Side-chain swaps in a nanobody against a PTS EIIA protein

The target is a PTS EIIA type-1 domain-containing protein from Enterococcaceae, of a family that relays phosphate in bacterial sugar uptake.

Target sequence: MFSLFKKKKAALHSPTTGTLIPLSKVSDPVFAEGMMGPGVAIEPSIAEIYSPVEGTITTVFPTKHAIGIKSKNGKEILLHIGIDTVELNGEGFDIQVKEGDKVSPDTLLVRVDHSLLKAKGKASTLMVLFPEEKDLPSVQERSVSAKEEIFSLD

The binder is a 121-residue nanobody, numbered sequentially rather than by an antibody scheme.

Starting sequence: EVQLVESGGGVVQPGGSLRLSCAASGFDLYNTLMSWVRQAPGKGPEWVSVINWARGDGFYADSVKGRFTISRDNSKNTLYLQMNSLRPEDTALYYCAKDVESLNKGRFGISSQGTLVTVSS

Structure prediction before any mutation:
Amino acid sequence: MFSLFKKKKAALHSPTTGTLIPLSKVSDPVFAEGMMGPGVAIEPSIAEIYSPVEGTITTVFPTKHAIGIKSKNGKEILLHIGIDTVELNGEGFDIQVKEGDKVSPDTLLVRVDHSLLKAKGKASTLMVLFPEEKDLPSVQERSVSAKEEIFSLD
Amino acid sequence: EVQLVESGGGVVQPGGSLRLSCAASGFDLYNTLMSWVRQAPGKGPEWVSVINWARGDGFYADSVKGRFTISRDNSKNTLYLQMNSLRPEDTALYYCAKDVESLNKGRFGISSQGTLVTVSS
């Protein structure tokens, strides 16, 4: 009964608090030119990163800078934390989940040490990417809170 | 063990074509952002092309757009670069690379040894 008021809705939720920006505004062409698929970016203001969707963790990368998620409606999502952060080899990422875990927008995935990233010369920009999609709804730059709905995934 | 083994380099006249191959083992291409990179004599690495892991969409440096085509065959776990309308400035050591994240810094996970492409008139 209590799940009825949330079923039927596949939506992208902001995984963190910060500034939502179009993916095309990210400085690295790997992301801005869509080489990893369409998506959105958030410049974070807090350490906590939550799941952007209801779904299942498919991959936690060995370097912990990225997490793969399959949404309940079958969309593949890559949550990529920072730019050039594979080079940190896991440092600065306090992973809270593992492959196979079921997640929702209330689920904490990772805490990021943004001060460490800054000290190592790495941007903390968070990308939510959809490698299998051609297009997504456009976004405009605005403030967002963690767990806030951004747009429908239907 | 992750390995990348490339082939297909050689000497070709301007306007000619070559096809490079990169056979991967120890991981699946369909889960990996793959690239071709070149390094001309006395210069730093320059990314040439990237293929999106999921959709297989190709992306190209401006210097090669319209002339080069990246592709893959997931059943053979092999990455390809078709190079058409070759120019002398395309002369370089070409290699494939796994886990491209830092194109501007030339940082890749594992890369192949490289195959020399020489375009001479």

The site on the target centres on two loop methionines, Met35 and Met36. Around them lie the nonpolar Val30, Leu78, Val86 and Pro131, and the acidic Asp28, Asp84, Glu87 and Glu132. All structures here are computed, and the binding outcomes come from those models, not from measurement.

1. What happens to predicted binding when the binder carries the swap of glutamate 101 to aspartate? Result: Binding probably deteriorates. In the starting design, Glu101 of the CDR3 loop hydrogen-bonds to target His65 and His80 and rests against His65 and Val86. Aspartate keeps the charge but is one carbon shorter, so reach may matter, although the variant cannot be placed reliably on the target.

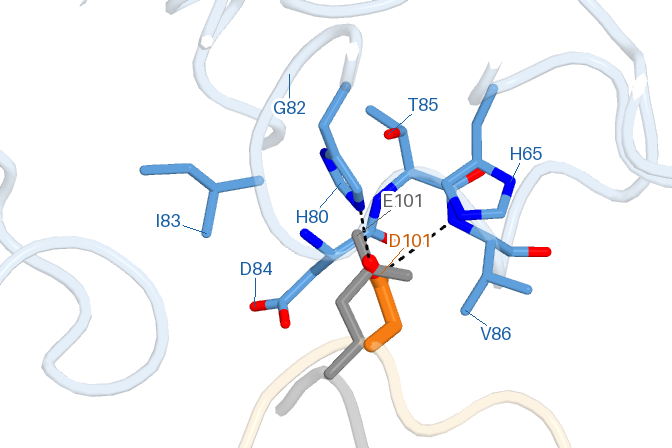
Glutamate 101 to aspartate, with the old side chain gray, the new one orange and target residues, including His65, His80 and Val86, blue. The close-ups each come from a single predicted structure, whose polar contacts are dashed; the discussion ignores those that don't recur across predictions.

2. Is swapping phenylalanine 59 to tyrosine predicted to be harmful or helpful? Result: Harmful, apparently. Binder Phe59, just past CDR2, lies against target Gly34 and Met35. Tyrosine adds only a hydroxyl, which suggests that a wholly nonpolar ring suits this spot, but the modelled complex is too uncertain to show why.

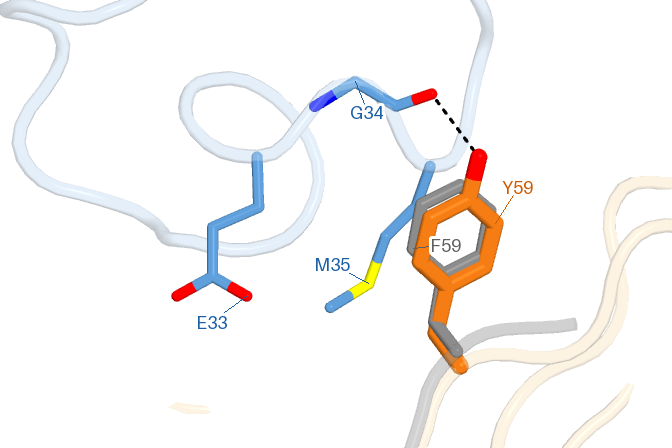
Phenylalanine 59 to tyrosine, beside target Glu33, Gly34 and Met35.

3. Is the leucine 33 to tyrosine variant expected to bind more strongly than the best design so far? Result: No, far more weakly, by prediction. Leu33 in the binder's CDR1 touches target Met36, a good match of two greasy side chains. The variant has no dependable docking; perhaps the longer, rigid ring does not fit.

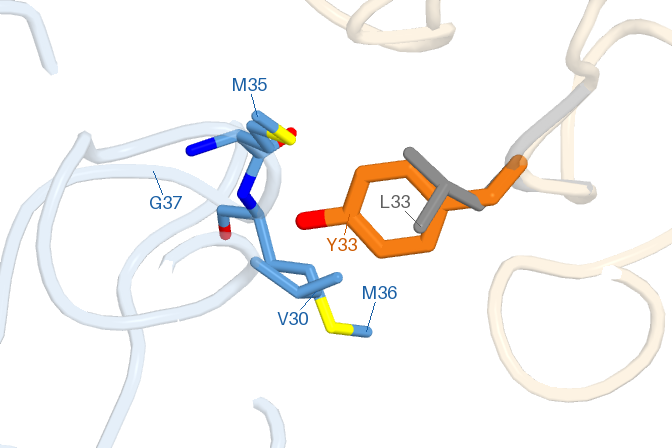
Leucine 33 to tyrosine, overlaid on the earlier pose near target Val30, Met35 and Met36.

4. Do tryptophan 53 to methionine and alanine 54 to glutamate together class as affinity-enhancing, affinity-reducing or neutral? Result: Strongly affinity-reducing in the model. In CDR2, Trp53 covers target Met36, Leu78 and Pro131, while Ala54 sits against target Pro131 and Glu132. No credible complex emerges for the variant. Losing the broad ring could be responsible, as could putting an acid beside Glu132.

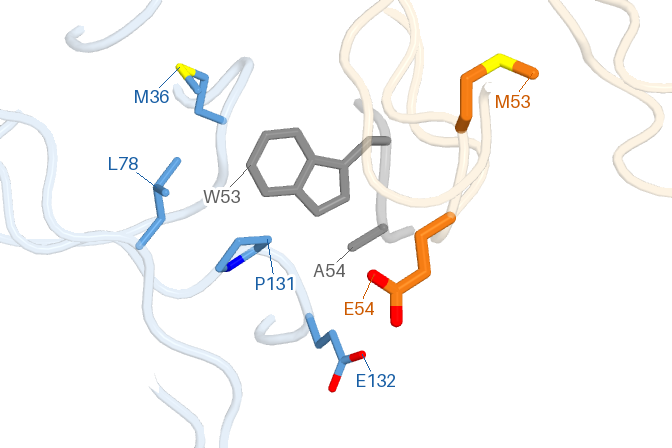
Tryptophan 53 to methionine and alanine 54 to glutamate, overlaid on the earlier pose with target Met36, Leu78, Pro131 and Glu132.

5. Does combining alanine 54 to tryptophan with glutamate 101 to leucine make the association less stable? Result: Yes, it is predicted to become much less stable. The first swap puts great bulk where a methyl group meets target Pro131 and Glu132, and the second removes the carboxylate that bonds to target His65 and His80. The variant's placement is uncertain, and either swap could be at fault. The starting design remains the best so far.

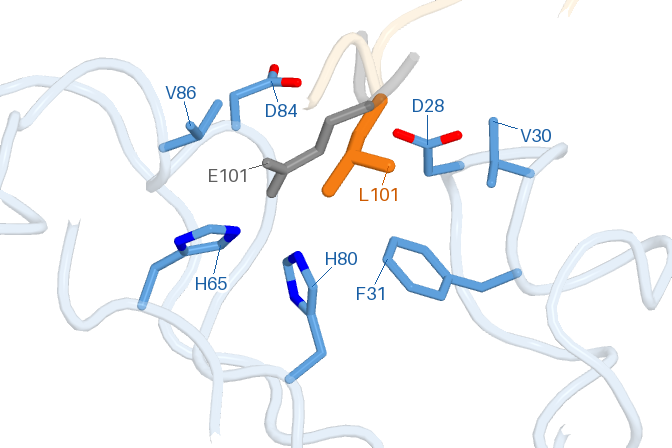
Glutamate 101 to leucine, with target His65, His80, Asp84 and Val86.

6. What happens to modelled binding when the binder carries arginine 107 to lysine? Result: Binding probably improves, and the swap is carried forward. Both side chains at this CDR3 position lean on target Glu87 and form a salt bridge with it. Elsewhere, binder Lys105 is no longer close to the like charge of target Lys122, while hydrogen bonds from binder Glu101 to target His65 and from binder Ser102 to target Asp84 disappear. Reduced repulsion may help, but these mixed changes do not clearly explain the gain.

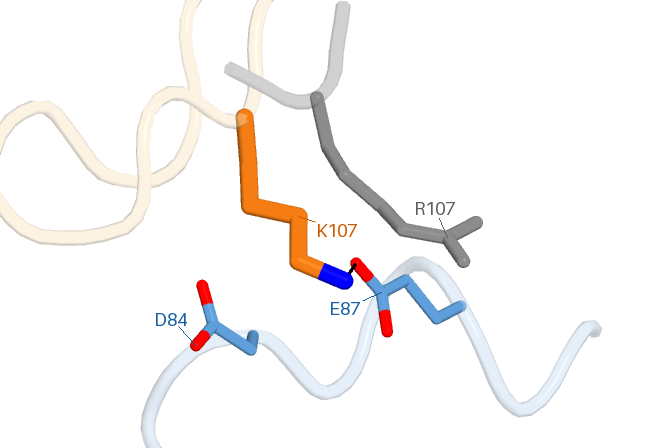
Arginine 107 to lysine, beside target Asp84 and Glu87.

7. Is tyrosine 30 to glycine harmful or helpful to computed binding? Result: Helpful, apparently, and Gly30 joins Lys107 in the best design so far. Neither residue at this CDR1 position makes lasting contact with the target, so direct contacts offer no explanation. Glycine's flexibility, or the removal of a large ring, might let the binder's loops settle more favorably.

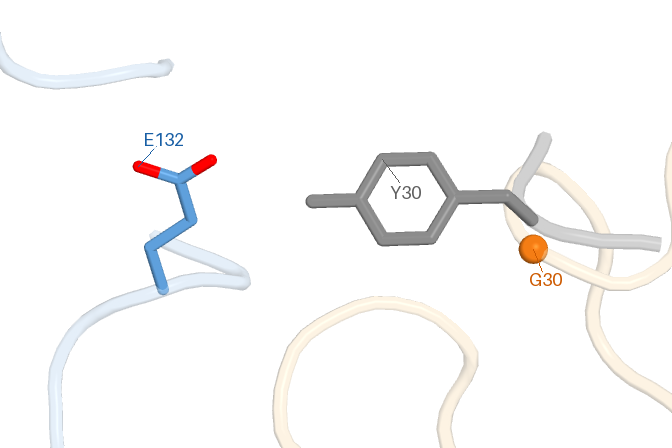
Tyrosine 30 to glycine, with target Glu132.

8. Do asparagine 52 to isoleucine and phenylalanine 59 to histidine give a stronger binder than the best design so far? Result: No, the prediction is a much weaker one. Binder Asn52 hydrogen-bonds to the backbone of target Met35, which an isoleucine side chain cannot do. Histidine offers target Gly34 and Met35 a smaller, more polar ring than Phe59. Both swaps could loosen the hold on this loop, but there is no trustworthy structure to check.

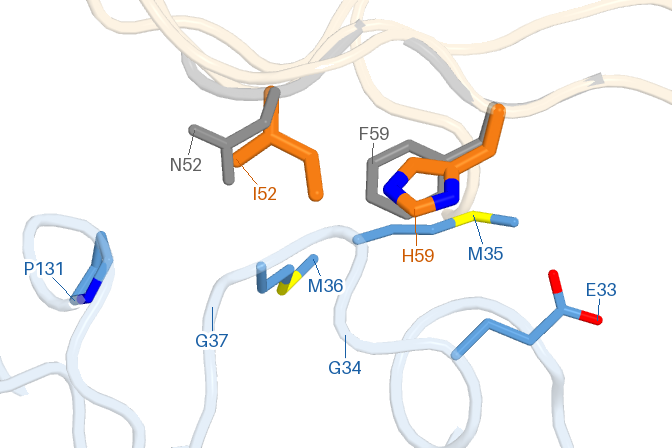
Asparagine 52 to isoleucine and phenylalanine 59 to histidine, overlaid on the earlier pose near target Gly34, Met35 and Met36.

9. Is phenylalanine 59 to tyrosine, paired with leucine 103 to isoleucine, affinity-enhancing, affinity-reducing or neutral? Result: Affinity-reducing, as computed. Tyr59 keeps the contacts with target Gly34 and Met35 and adds a hydrogen bond to the Gly34 backbone. In CDR3, Ile103 does what leucine does, nestling against target Pro29, Val30 and Met35 while its backbone bonds to target Asp28. The contacts do not account for the decline, and the pair is set aside.

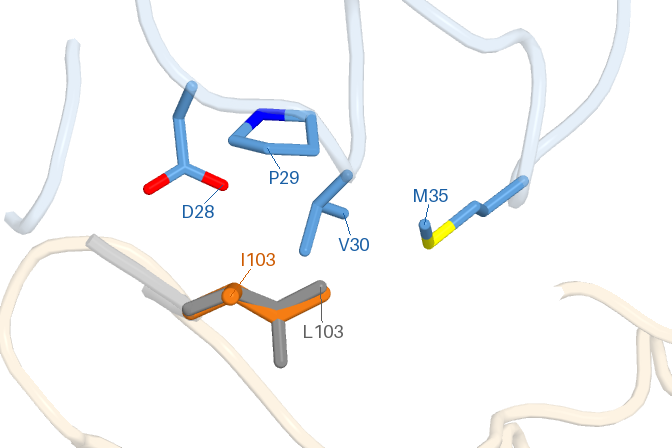
Leucine 103 to isoleucine, among target Asp28, Pro29, Val30 and Met35.

10. Does arginine 55 to threonine make the association less stable? Result: Yes, it is expected to become far less stable. Arg55 in CDR2 lies along target Glu132 and Lys134, whereas the threonine variant finds no convincing position on the target. A short, branched side chain probably cannot span that surface, and it gives up any attraction to Glu132.

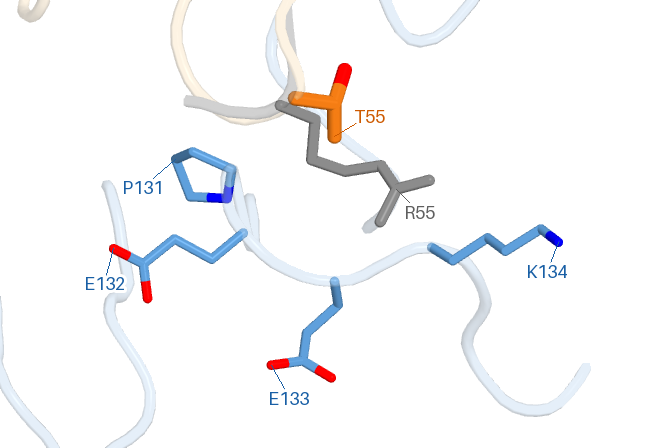
Arginine 55 to threonine, overlaid on the earlier pose beside target Pro131 through Lys134.

11. What happens to predicted binding when phenylalanine 59 to tyrosine is made alone, now in the binder carrying Gly30 and Lys107? Result: Binding probably deteriorates. Tyr59 still touches target Gly34 and Met35 and gains the bond to the Gly34 backbone, but binder Trp53 loses contact with target Leu78. The new bond may not repay the cost of taking a hydroxyl out of water or of shifting the packing. This swap alone could account for the decline in design 9.

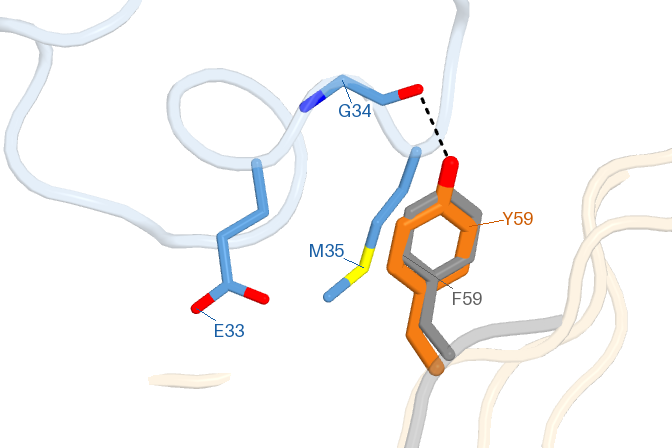
Phenylalanine 59 to tyrosine, next to target Glu33, Gly34 and Met35.

12. Are asparagine 52 to threonine and serine 102 to aspartate together harmful or helpful? Result: Very harmful, according to the prediction. In the best design so far, Asn52 bonds to the backbone of target Met35, and Ser102 to target Asp28. Threonine may be too short for the first bond, and aspartate could repel Asp28. The variant's binding geometry is unresolved, and the two effects cannot be separated.

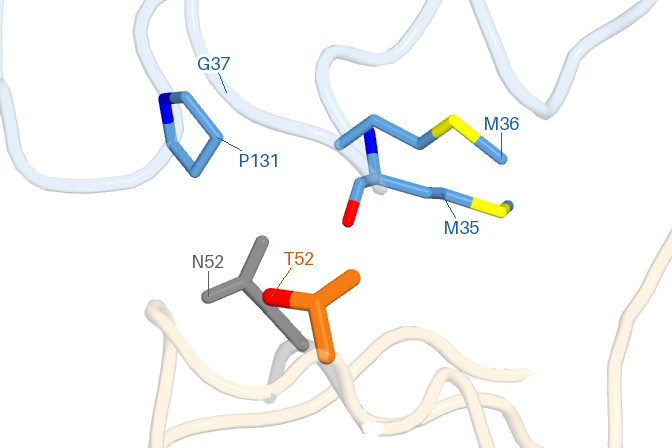
Asparagine 52 to threonine, overlaid on the earlier pose with target Met35, Met36, Gly37 and Pro131.

13. Do threonine 32 to histidine and leucine 103 to isoleucine give a stronger binder than the best design so far? Result: Yes, stronger in the model, and both are kept. Position 32 in CDR1 has no consistent target contact before or after. Ile103 retains leucine's packing against target Pro29, Val30 and Met35 and its backbone bond to target Asp28. Binder Lys107 is no longer near target Lys122, which may ease repulsion. Neither swap can be credited alone, particularly as Ile103 also appears in the less favored design 9.

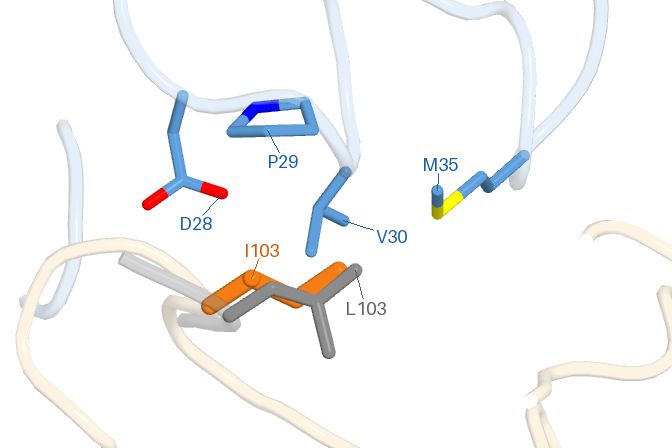
Leucine 103 to isoleucine, beside target Asp28, Pro29, Val30 and Met35.

14. Does swapping the binder's aspartate 28 to threonine class as affinity-enhancing, affinity-reducing or neutral? Result: Neutral, by prediction, and the swap is not kept. Neither side chain at this CDR1 position engages the target steadily, which is consistent with so little change.

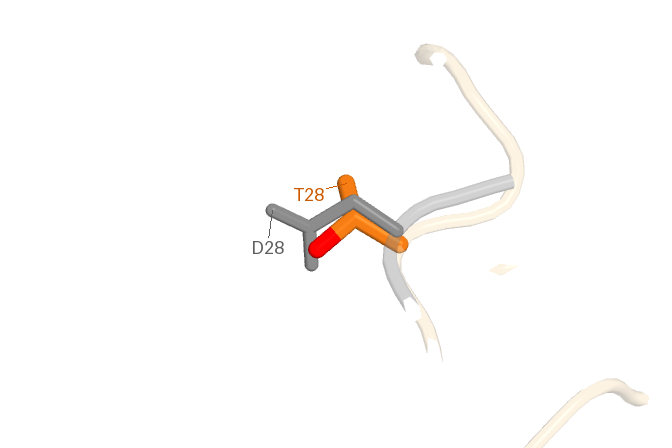
Binder aspartate 28 to threonine, with no target residue near enough to draw.

15. Does combining valine 50 to tyrosine with arginine 55 to lysine make the association less stable? Result: Yes, the computed association becomes much less stable. Binder Val50 touches target Met35, where a tyrosine might crowd the fit. Lysine keeps the charge of Arg55 but lacks its flat guanidinium group, which may matter against target Glu132 and Lys134. No reliable complex is obtained, and the blame cannot be divided.

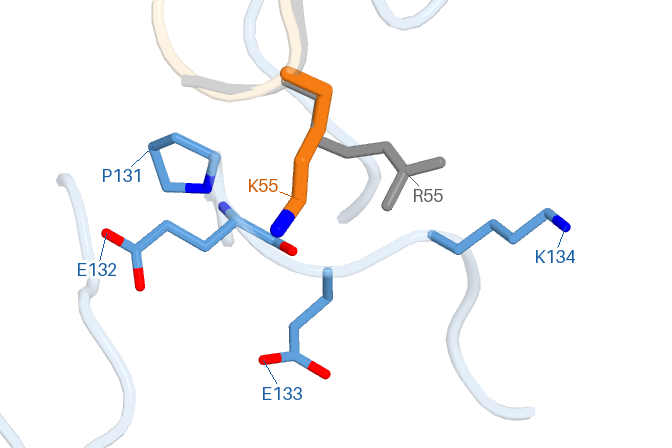
Arginine 55 to lysine, overlaid on the earlier pose near target Pro131 through Lys134.

The best overall is design 13, predicted to bind far better than the start. It carries tyrosine 30 to glycine, threonine 32 to histidine, leucine 103 to isoleucine and arginine 107 to lysine.

Final sequence: EVQLVESGGGVVQPGGSLRLSCAASGFDLGNHLMSWVRQAPGKGPEWVSVINWARGDGFYADSVKGRFTISRDNSKNTLYLQMNSLRPEDTALYYCAKDVESINKGKFGISSQGTLVTVSS

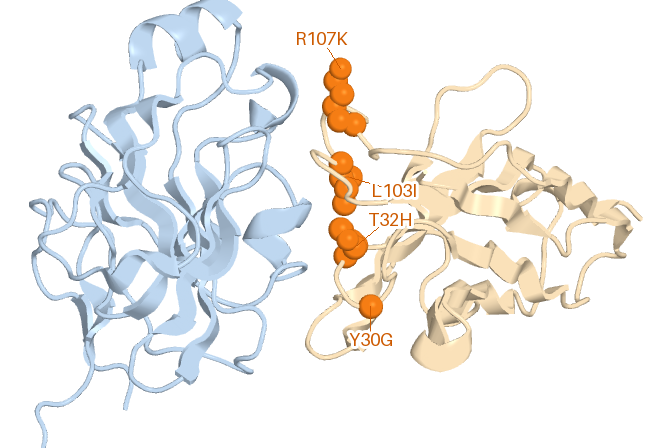
The whole final complex, with the target pale blue, the binder pale orange and side chains that differ from the start as orange spheres.

The predictions favor a close, mostly nonpolar fit around the target's two methionines. Binder Trp47, Val50, Phe59 and Ile103 surround Met35, Asn52 bonds to its backbone, and Leu33 and Trp53 cover Met36. Against the target loop from Pro131 to Lys134, the preferred arrangement is a broad ring at binder position 53, a small side chain at 54 and arginine at 55.

At the acidic rim, the favored binder offers Ser102 and the backbone of Ile103 and Asn104 to target Asp28, and lysine rather than arginine at 107 to target Glu87. Glutamate is preferred to aspartate at 101, where it ends up against target Val86 despite nearby acids. Away from direct contact, glycine is preferred to tyrosine at 30.

The predictions argue against tyrosine at binder positions 33 or 59, even where Tyr59 adds a hydrogen bond, and against threonine at 55. Less certainly, since these swaps come only in pairs, they disfavor bulk at 50 or 54, acids at 54 or 102, and replacing Asn52 or Trp53.